Target, large ribosomal subunit protein uL22 from Bacteroidota: MTRKEKIAAGIPKAPKRKRAYANQLKEQREETVKVSLKNYRSSARKMRLIVDQIRGVEVFEALTLLKFTPKAAAPAVARLLRAAISSYEEKNPDERVDVGTHYVSQAYVDSARMIKRLRPAPQGRAHLIRKRYCHVTLVIEPIEYFDEDDFEDTEE

Starting binder, an 87-residue minibinder: SDEARIERLFRRMFRRFEEILRRYGPRLDRNFFRALLELVEEQFERLARRARSEEARRLYREYFRRFAREAERLFREIMRELRRRRQ

This is the structural model for those sequences.
Amino acid sequence: MTRKEKIAAGIPKAPKRKRAYANQLKEQREETVKVSLKNYRSSARKMRLIVDQIRGVEVFEALTLLKFTPKAAAPAVARLLRAAISSYEEKNPDERVDVGTHYVSQAYVDSARMIKRLRPAPQGRAHLIRKRYCHVTLVIEPIEYFDEDDFEDTEE
Amino acid sequence: SDEARIERLFRRMFRRFEEILRRYGPRLDRNFFRALLELVEEQFERLARRARSEEARRLYREYFRRFAREAERLFREIMRELRRRRQ
């Protein structure tokens, strides 16, 4: 696929060279807006099935995918993603999250606590019930489109 | 002018919307299209609520109606293309 084809398809360009890349990462870390859903009642494994689906995906597309994901936690992840949009716009008031402008750059799940409960059974034996919790973190970032037309932006 | 600015926004948003639909590819269906279009509608409604003049508010709503019409034509075109490739 040529550079022109990548531009036409809206394919994001690759990260810059290593030295400039290190400086870019430092700047990104300072500008990064993280949102987290803490202590959600689900195992990390189950949550990762949802979260892995949206990693690297454009924000509007991700919201649409979550709408049609038939898992109990999908609405919570969608709400978290909308919170990421709101937080991003609050910290960056000159920017707007529109269709095609941002993507889910980071999406990960950490295991949180597990709580053990004993439930009485009718015949005197207790059951051990394990309640697993997890944390979900999302970051959105602007998409940099492959565009070599900077010199065509002359206004006459 | 407000209209020129809104026209540029419309063209940019529509280009990106098309890119998402085409990138979704063989998985594209009416439900996904409608849900994505509803998110675009929400964005135009948000822009209209923040508009400082009634003219700008009217323009945002008018441009979304245009967006929706053009999006429907696009969706049908993409679906026809996908059917041809499966033959």

The site combines a helical surface of the target (Phe60 to Phe68, with Arg82 and Glu89) and a loop running from Arg96 to Thr101. Helix 2 of the binder lays Asn31, Phe32, Ala35, Leu36 and Leu39 against target Phe60, Leu63, Thr64 and Phe68, and forms salt bridges to target Lys67, Arg82 and Glu89. Helix 1 meets the loop through Met13 and Arg16. All structures and binding changes here are computed, not measured. Each mutant is compared with the parent sequence, meaning the best design so far.

The first mutant combines F17M and E42R, and the parent sequence is predicted to be by far the better binder. In the parent, binder Phe17 only grazes target Val99, while Glu42 forms a salt bridge with target Arg82. The mutant cannot be placed reliably on the target. Arginine facing arginine would turn attraction into repulsion, a plausible cause, although F17M may contribute.

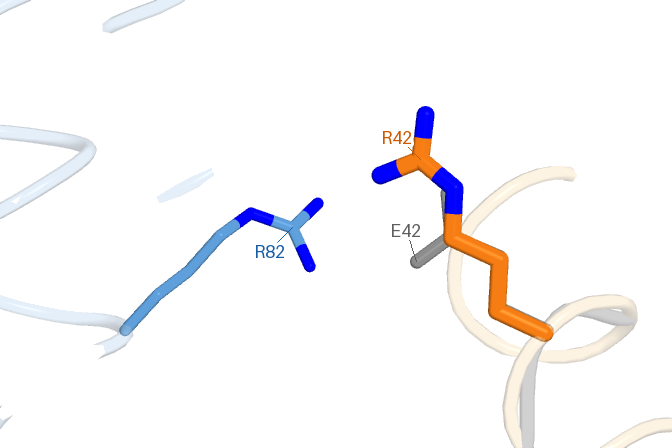
E42R near target Arg82, with the mutant overlaid on the parent's pose, the old side chain in gray, the new in orange and target residues in blue. In every panel, a dashed line is a polar contact in that particular model; a bond that most other predictions lack is treated as absent in the text.

E19N leaves the binder's predicted hold on the target tighter. Glu19, on helix 1, just brushes target Tyr145, and Asn19 has no lasting contact. Removing a negative charge near the target's acidic tail may help, but no new interaction accounts for the gain. E19N joins the parent sequence.

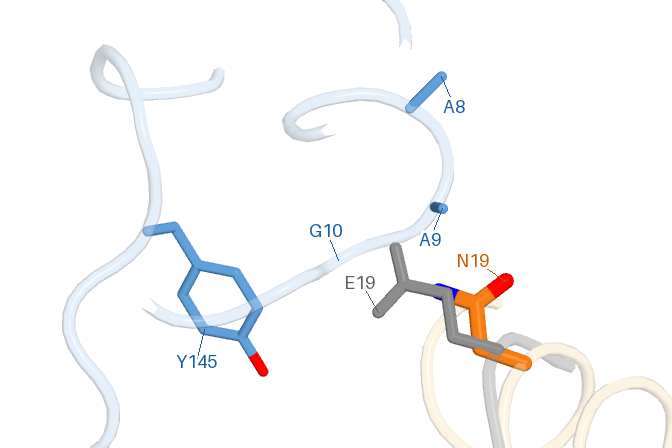
E19N with target Ala8, Ala9, Gly10 and Tyr145.

In this binder, R16N reduces predicted binding. Arg16 rests against target Gly100 and Tyr145. The shorter Asn16 lies on Val99 and Gly100 and hydrogen bonds to the Val99 backbone, while binder Arg12 gains a salt bridge to target Asp98. These additions apparently fail to make up for the arginine, and the parent stays.

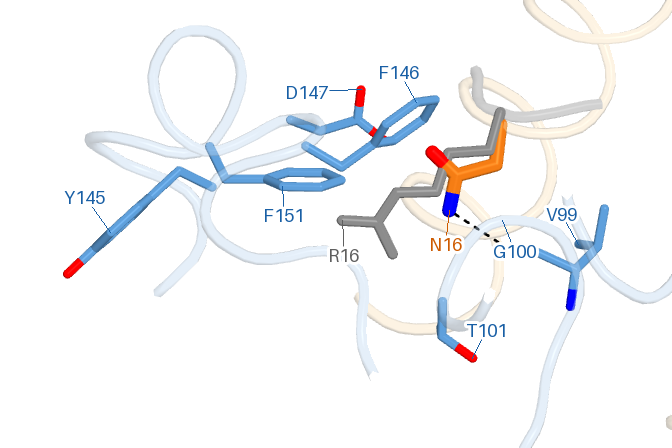
R16N with target Val99, Gly100, Thr101 and Tyr145.

If F32Q and V40F are engineered in together, the target is expected to find the binder a much looser partner. In the parent, these helix 2 residues cover target Thr64 and Leu65 (Phe32) and Phe60 and Val99 (Val40). No dependable complex emerges for the mutant. Glutamine gives up an aromatic packing surface, and phenylalanine may overfill the valine's space; either could be responsible.

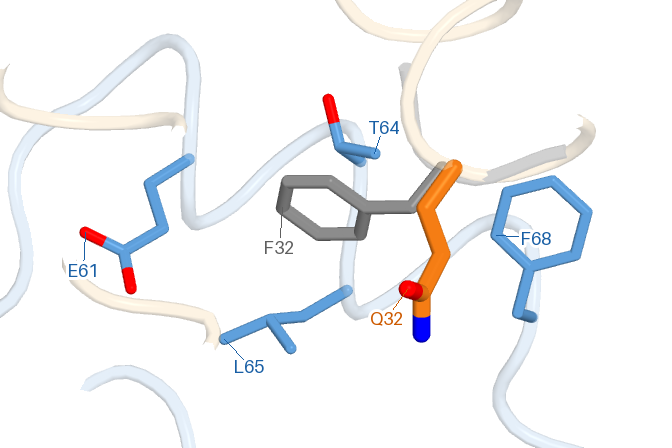
F32Q overlaid on the parent's pose, with target Glu61, Thr64, Leu65 and Phe68.

Under R85A, predicted binding is essentially unaffected. Position 85 is near the end of helix 3, where neither arginine nor alanine keeps a contact with the target, which probably explains the indifference. The parent retains Arg85.

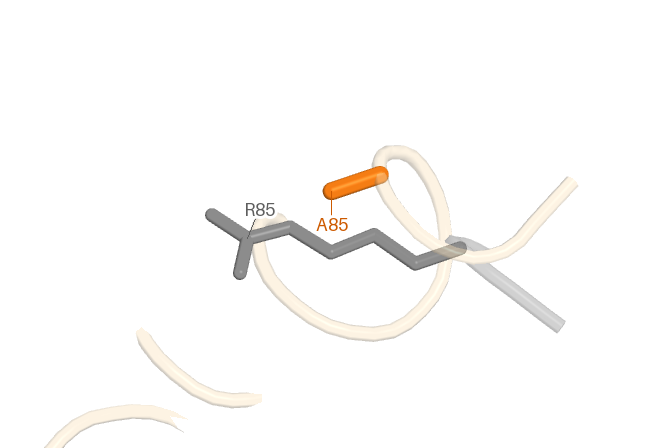
R85A, with no target residue close enough to draw.

The computed consequence of R12Y is greatly weakened binding. In the parent, Arg12 on helix 1 has no persistent partner, whereas Tyr12 leans on target Thr101, so the contacts do not explain the loss. One possibility is that a positive charge is useful near target Asp98 and the acidic tail, even without a fixed pairing.

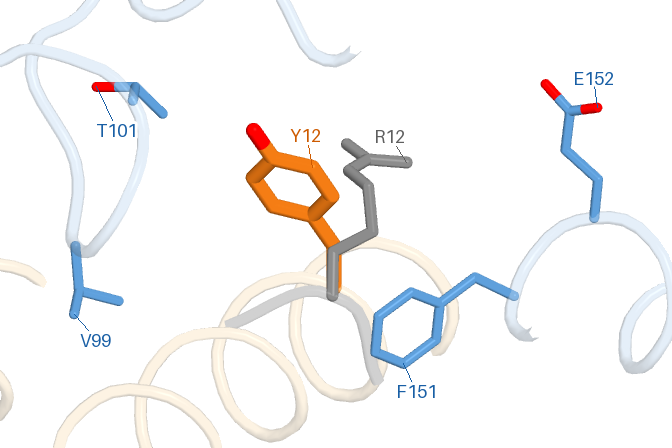
R12Y with target Val99, Thr101, Phe151 and Glu152.

Between the parent sequence and the mutant carrying R12L and L39I, the prediction strongly favors the parent. Leu39, on helix 2, normally sits against target Phe60 and Leu63, but this mutant has no well-defined position on the target. Isoleucine is as hydrophobic as leucine, yet branches nearer the backbone and may fit less well. The charge at position 12 is also gone, so the two effects cannot be separated.

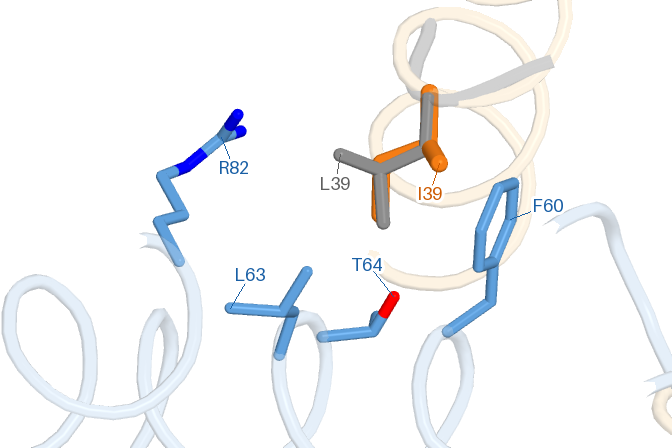
L39I overlaid on the parent's pose, with target Phe60, Leu63, Thr64 and Arg82.

Pairing R12Y with L39V leaves the modelled hold much looser, and the binding arrangement is again uncertain. Valine is shorter than leucine and might not reach target Phe60 and Leu63 as well. However, R12Y alone already brings a large predicted loss, so this mutant says little about valine itself.

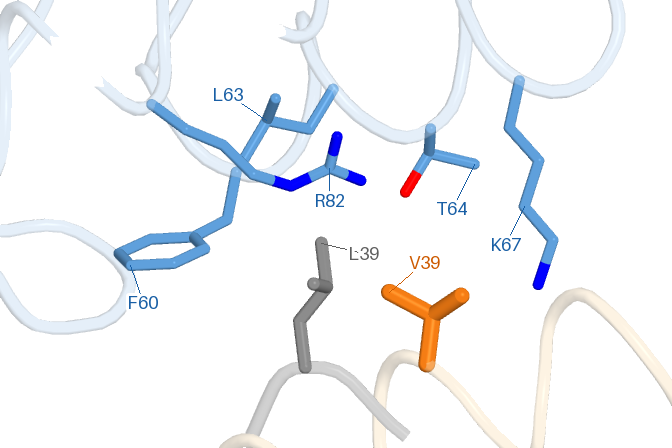
L39V with target Phe60, Leu63, Thr64, Lys67 and Arg82.

R16H sharply reduces predicted binding. His16 keeps the arginine's contacts with target Gly100 and Tyr145, adds Val99, and hydrogen bonds to Tyr145. Nothing in these contacts accounts for the drop, though a compact, mostly neutral ring may be a poor stand-in for a long, charged side chain.

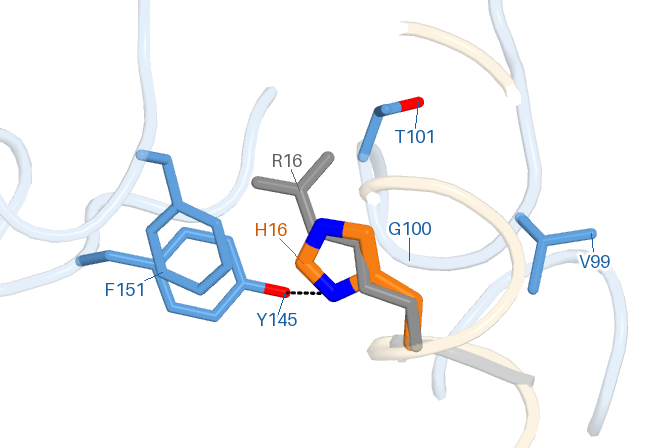
R16H with target Val99, Gly100, Thr101, Tyr145 and Phe151.

With L39Q engineered in, the target is predicted to find the binder a far looser partner. The parent's Leu39 lies against target Phe60 and Leu63, while the mutant yields no trustworthy bound structure. Here the substitution stands alone, so the loss belongs to position 39. A polar amide probably pays to shed water against these nonpolar side chains, which offer it no hydrogen bond in return.

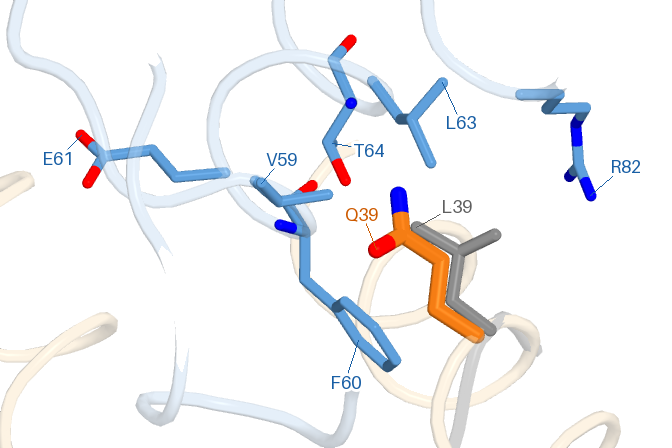
L39Q overlaid on the parent's pose, with target Val59, Phe60, Leu63 and Thr64.

Under R16K, computed binding is much worse. Lys16 still touches target Gly100 and Tyr145 and also reaches Val99, so no lost contact explains the result. Since lysine retains the positive charge, charge alone is evidently insufficient. The flat guanidinium group of arginine may suit this surface better than lysine's small amine.

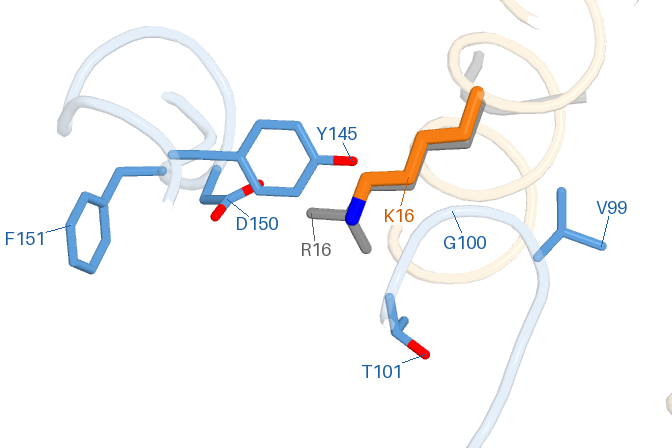
R16K with target Val99, Gly100, Tyr145, Asp150 and Phe151.

For R16E, the predicted consequence is severely weakened binding. Like histidine, Glu16 contacts target Val99, Gly100 and Tyr145 and hydrogen bonds to the tyrosine, while binder Ile20 loses its contact with target Glu58. A negative charge near the acidic tail could be unwelcome, but histidine and lysine also fare poorly, so losing arginine's particular shape and chemistry may matter more.

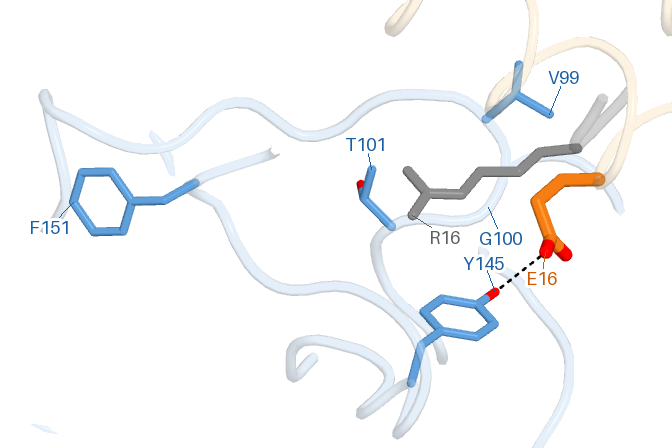
R16E with target Val99, Gly100, Thr101, Tyr145 and Phe151.

Of the parent sequence and the L9I mutant, the better predicted binder is the parent. Leu9, on helix 1, makes glancing contact with target Arg96 and Asp98, which Ile9 does not sustain. Binder Arg46 also comes close to the like charge of target Arg96. The altered branching may shift this edge of the interface unfavorably.

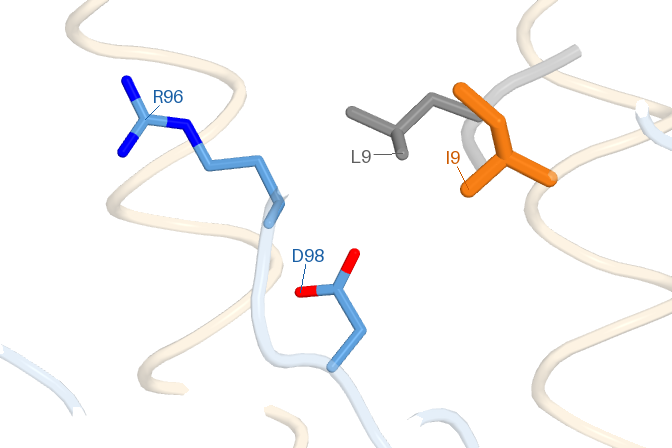
L9I with target Arg96 and Asp98.

M13D together with R16N leaves the predicted hold tighter. Asp13 keeps the methionine's contact with target Val99, though it sits near the like charge of Asp98. Asn16 again exchanges the Tyr145 contact for packing on Val99 and a hydrogen bond to its backbone. Binder Arg12 bridges to target Asp98 while approaching Arg96, Gln43 packs against Asp98, and Phe32 loses touch with target Leu65.

R16N alone makes the same hydrogen bond and salt bridge yet lowers predicted binding, so M13D makes the difference in the presence of Asn16; its effect by itself is untested. Aspartate might help position Arg12 or let the helix settle closer to the loop, but the contacts give no clear reason. Both substitutions enter the parent sequence.

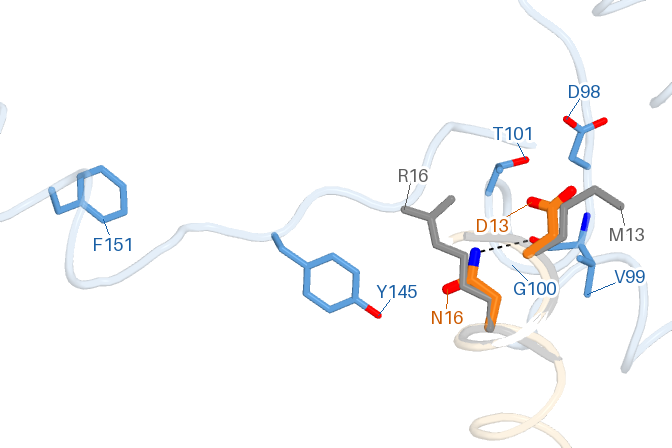
M13D and R16N with target Asp98, Val99, Gly100, Thr101 and Tyr145.

In this binder, L36F with L39A greatly reduces predicted binding. Leu36 contacts target Phe60, and the larger Phe36 extends to Glu61 and Thr64 as well. Ala39 keeps Leu63 but loses Phe60. Binder Tyr24 moves from target Leu65 to hydrogen bond with Glu61, Phe32 picks up Phe68, and Gln43 loses its hydrogen bond to the Val99 backbone. Extra bulk at one position seemingly cannot replace what is removed a turn away, though neither substitution is tested alone. The parent stays.

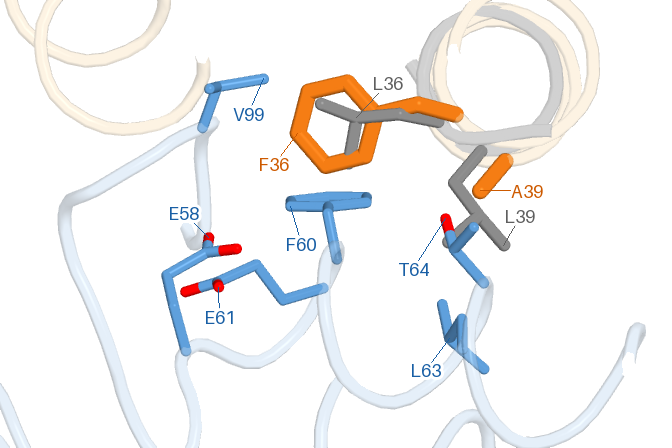
L36F and L39A, with the parent overlaid on the mutant's pose, near target Phe60, Glu61, Leu63 and Thr64.

The best design overall carries M13D, R16N and E19N. It has a confidently modelled interface and is predicted to bind better than the starting binder.

Final sequence: SDEARIERLFRRDFRNFENILRRYGPRLDRNFFRALLELVEEQFERLARRARSEEARRLYREYFRRFAREAERLFREIMRELRRRRQ

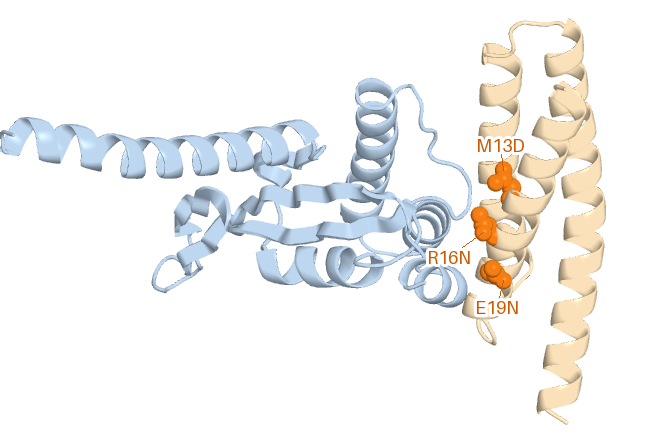
The final complex, with the target in pale blue, the binder in pale orange and side chains that differ from the start as orange spheres.

For this target, the predictions favor a hydrophobic helix 2 face over target Phe60, Leu63, Thr64 and Phe68. The clearest preference is for leucine over polar glutamine at binder position 39. Phe32, Leu36 and Val40 complete that face and are best left alone, although the evidence comes only from paired substitutions. Around it, the final model pairs opposite charges: binder Glu38 with target Lys67, Glu42 with Arg82, and Arg23 with Glu61.

At the target loop, the predictions favor Leu9 and Arg12 on helix 1, with Asp13 and Asn16 taken together, the asparagine bonding to the backbone of target Val99. Alongside Met13, arginine beats every alternative tried at position 16. Neutral asparagine is preferred to glutamate at position 19, and position 85 tolerates alanine. The substitutions to avoid are tyrosine at 12, histidine, lysine or glutamate at 16, and probably a positive charge at 42. Added contacts alone are a poor guide here, since several mutants gain them while losing predicted binding.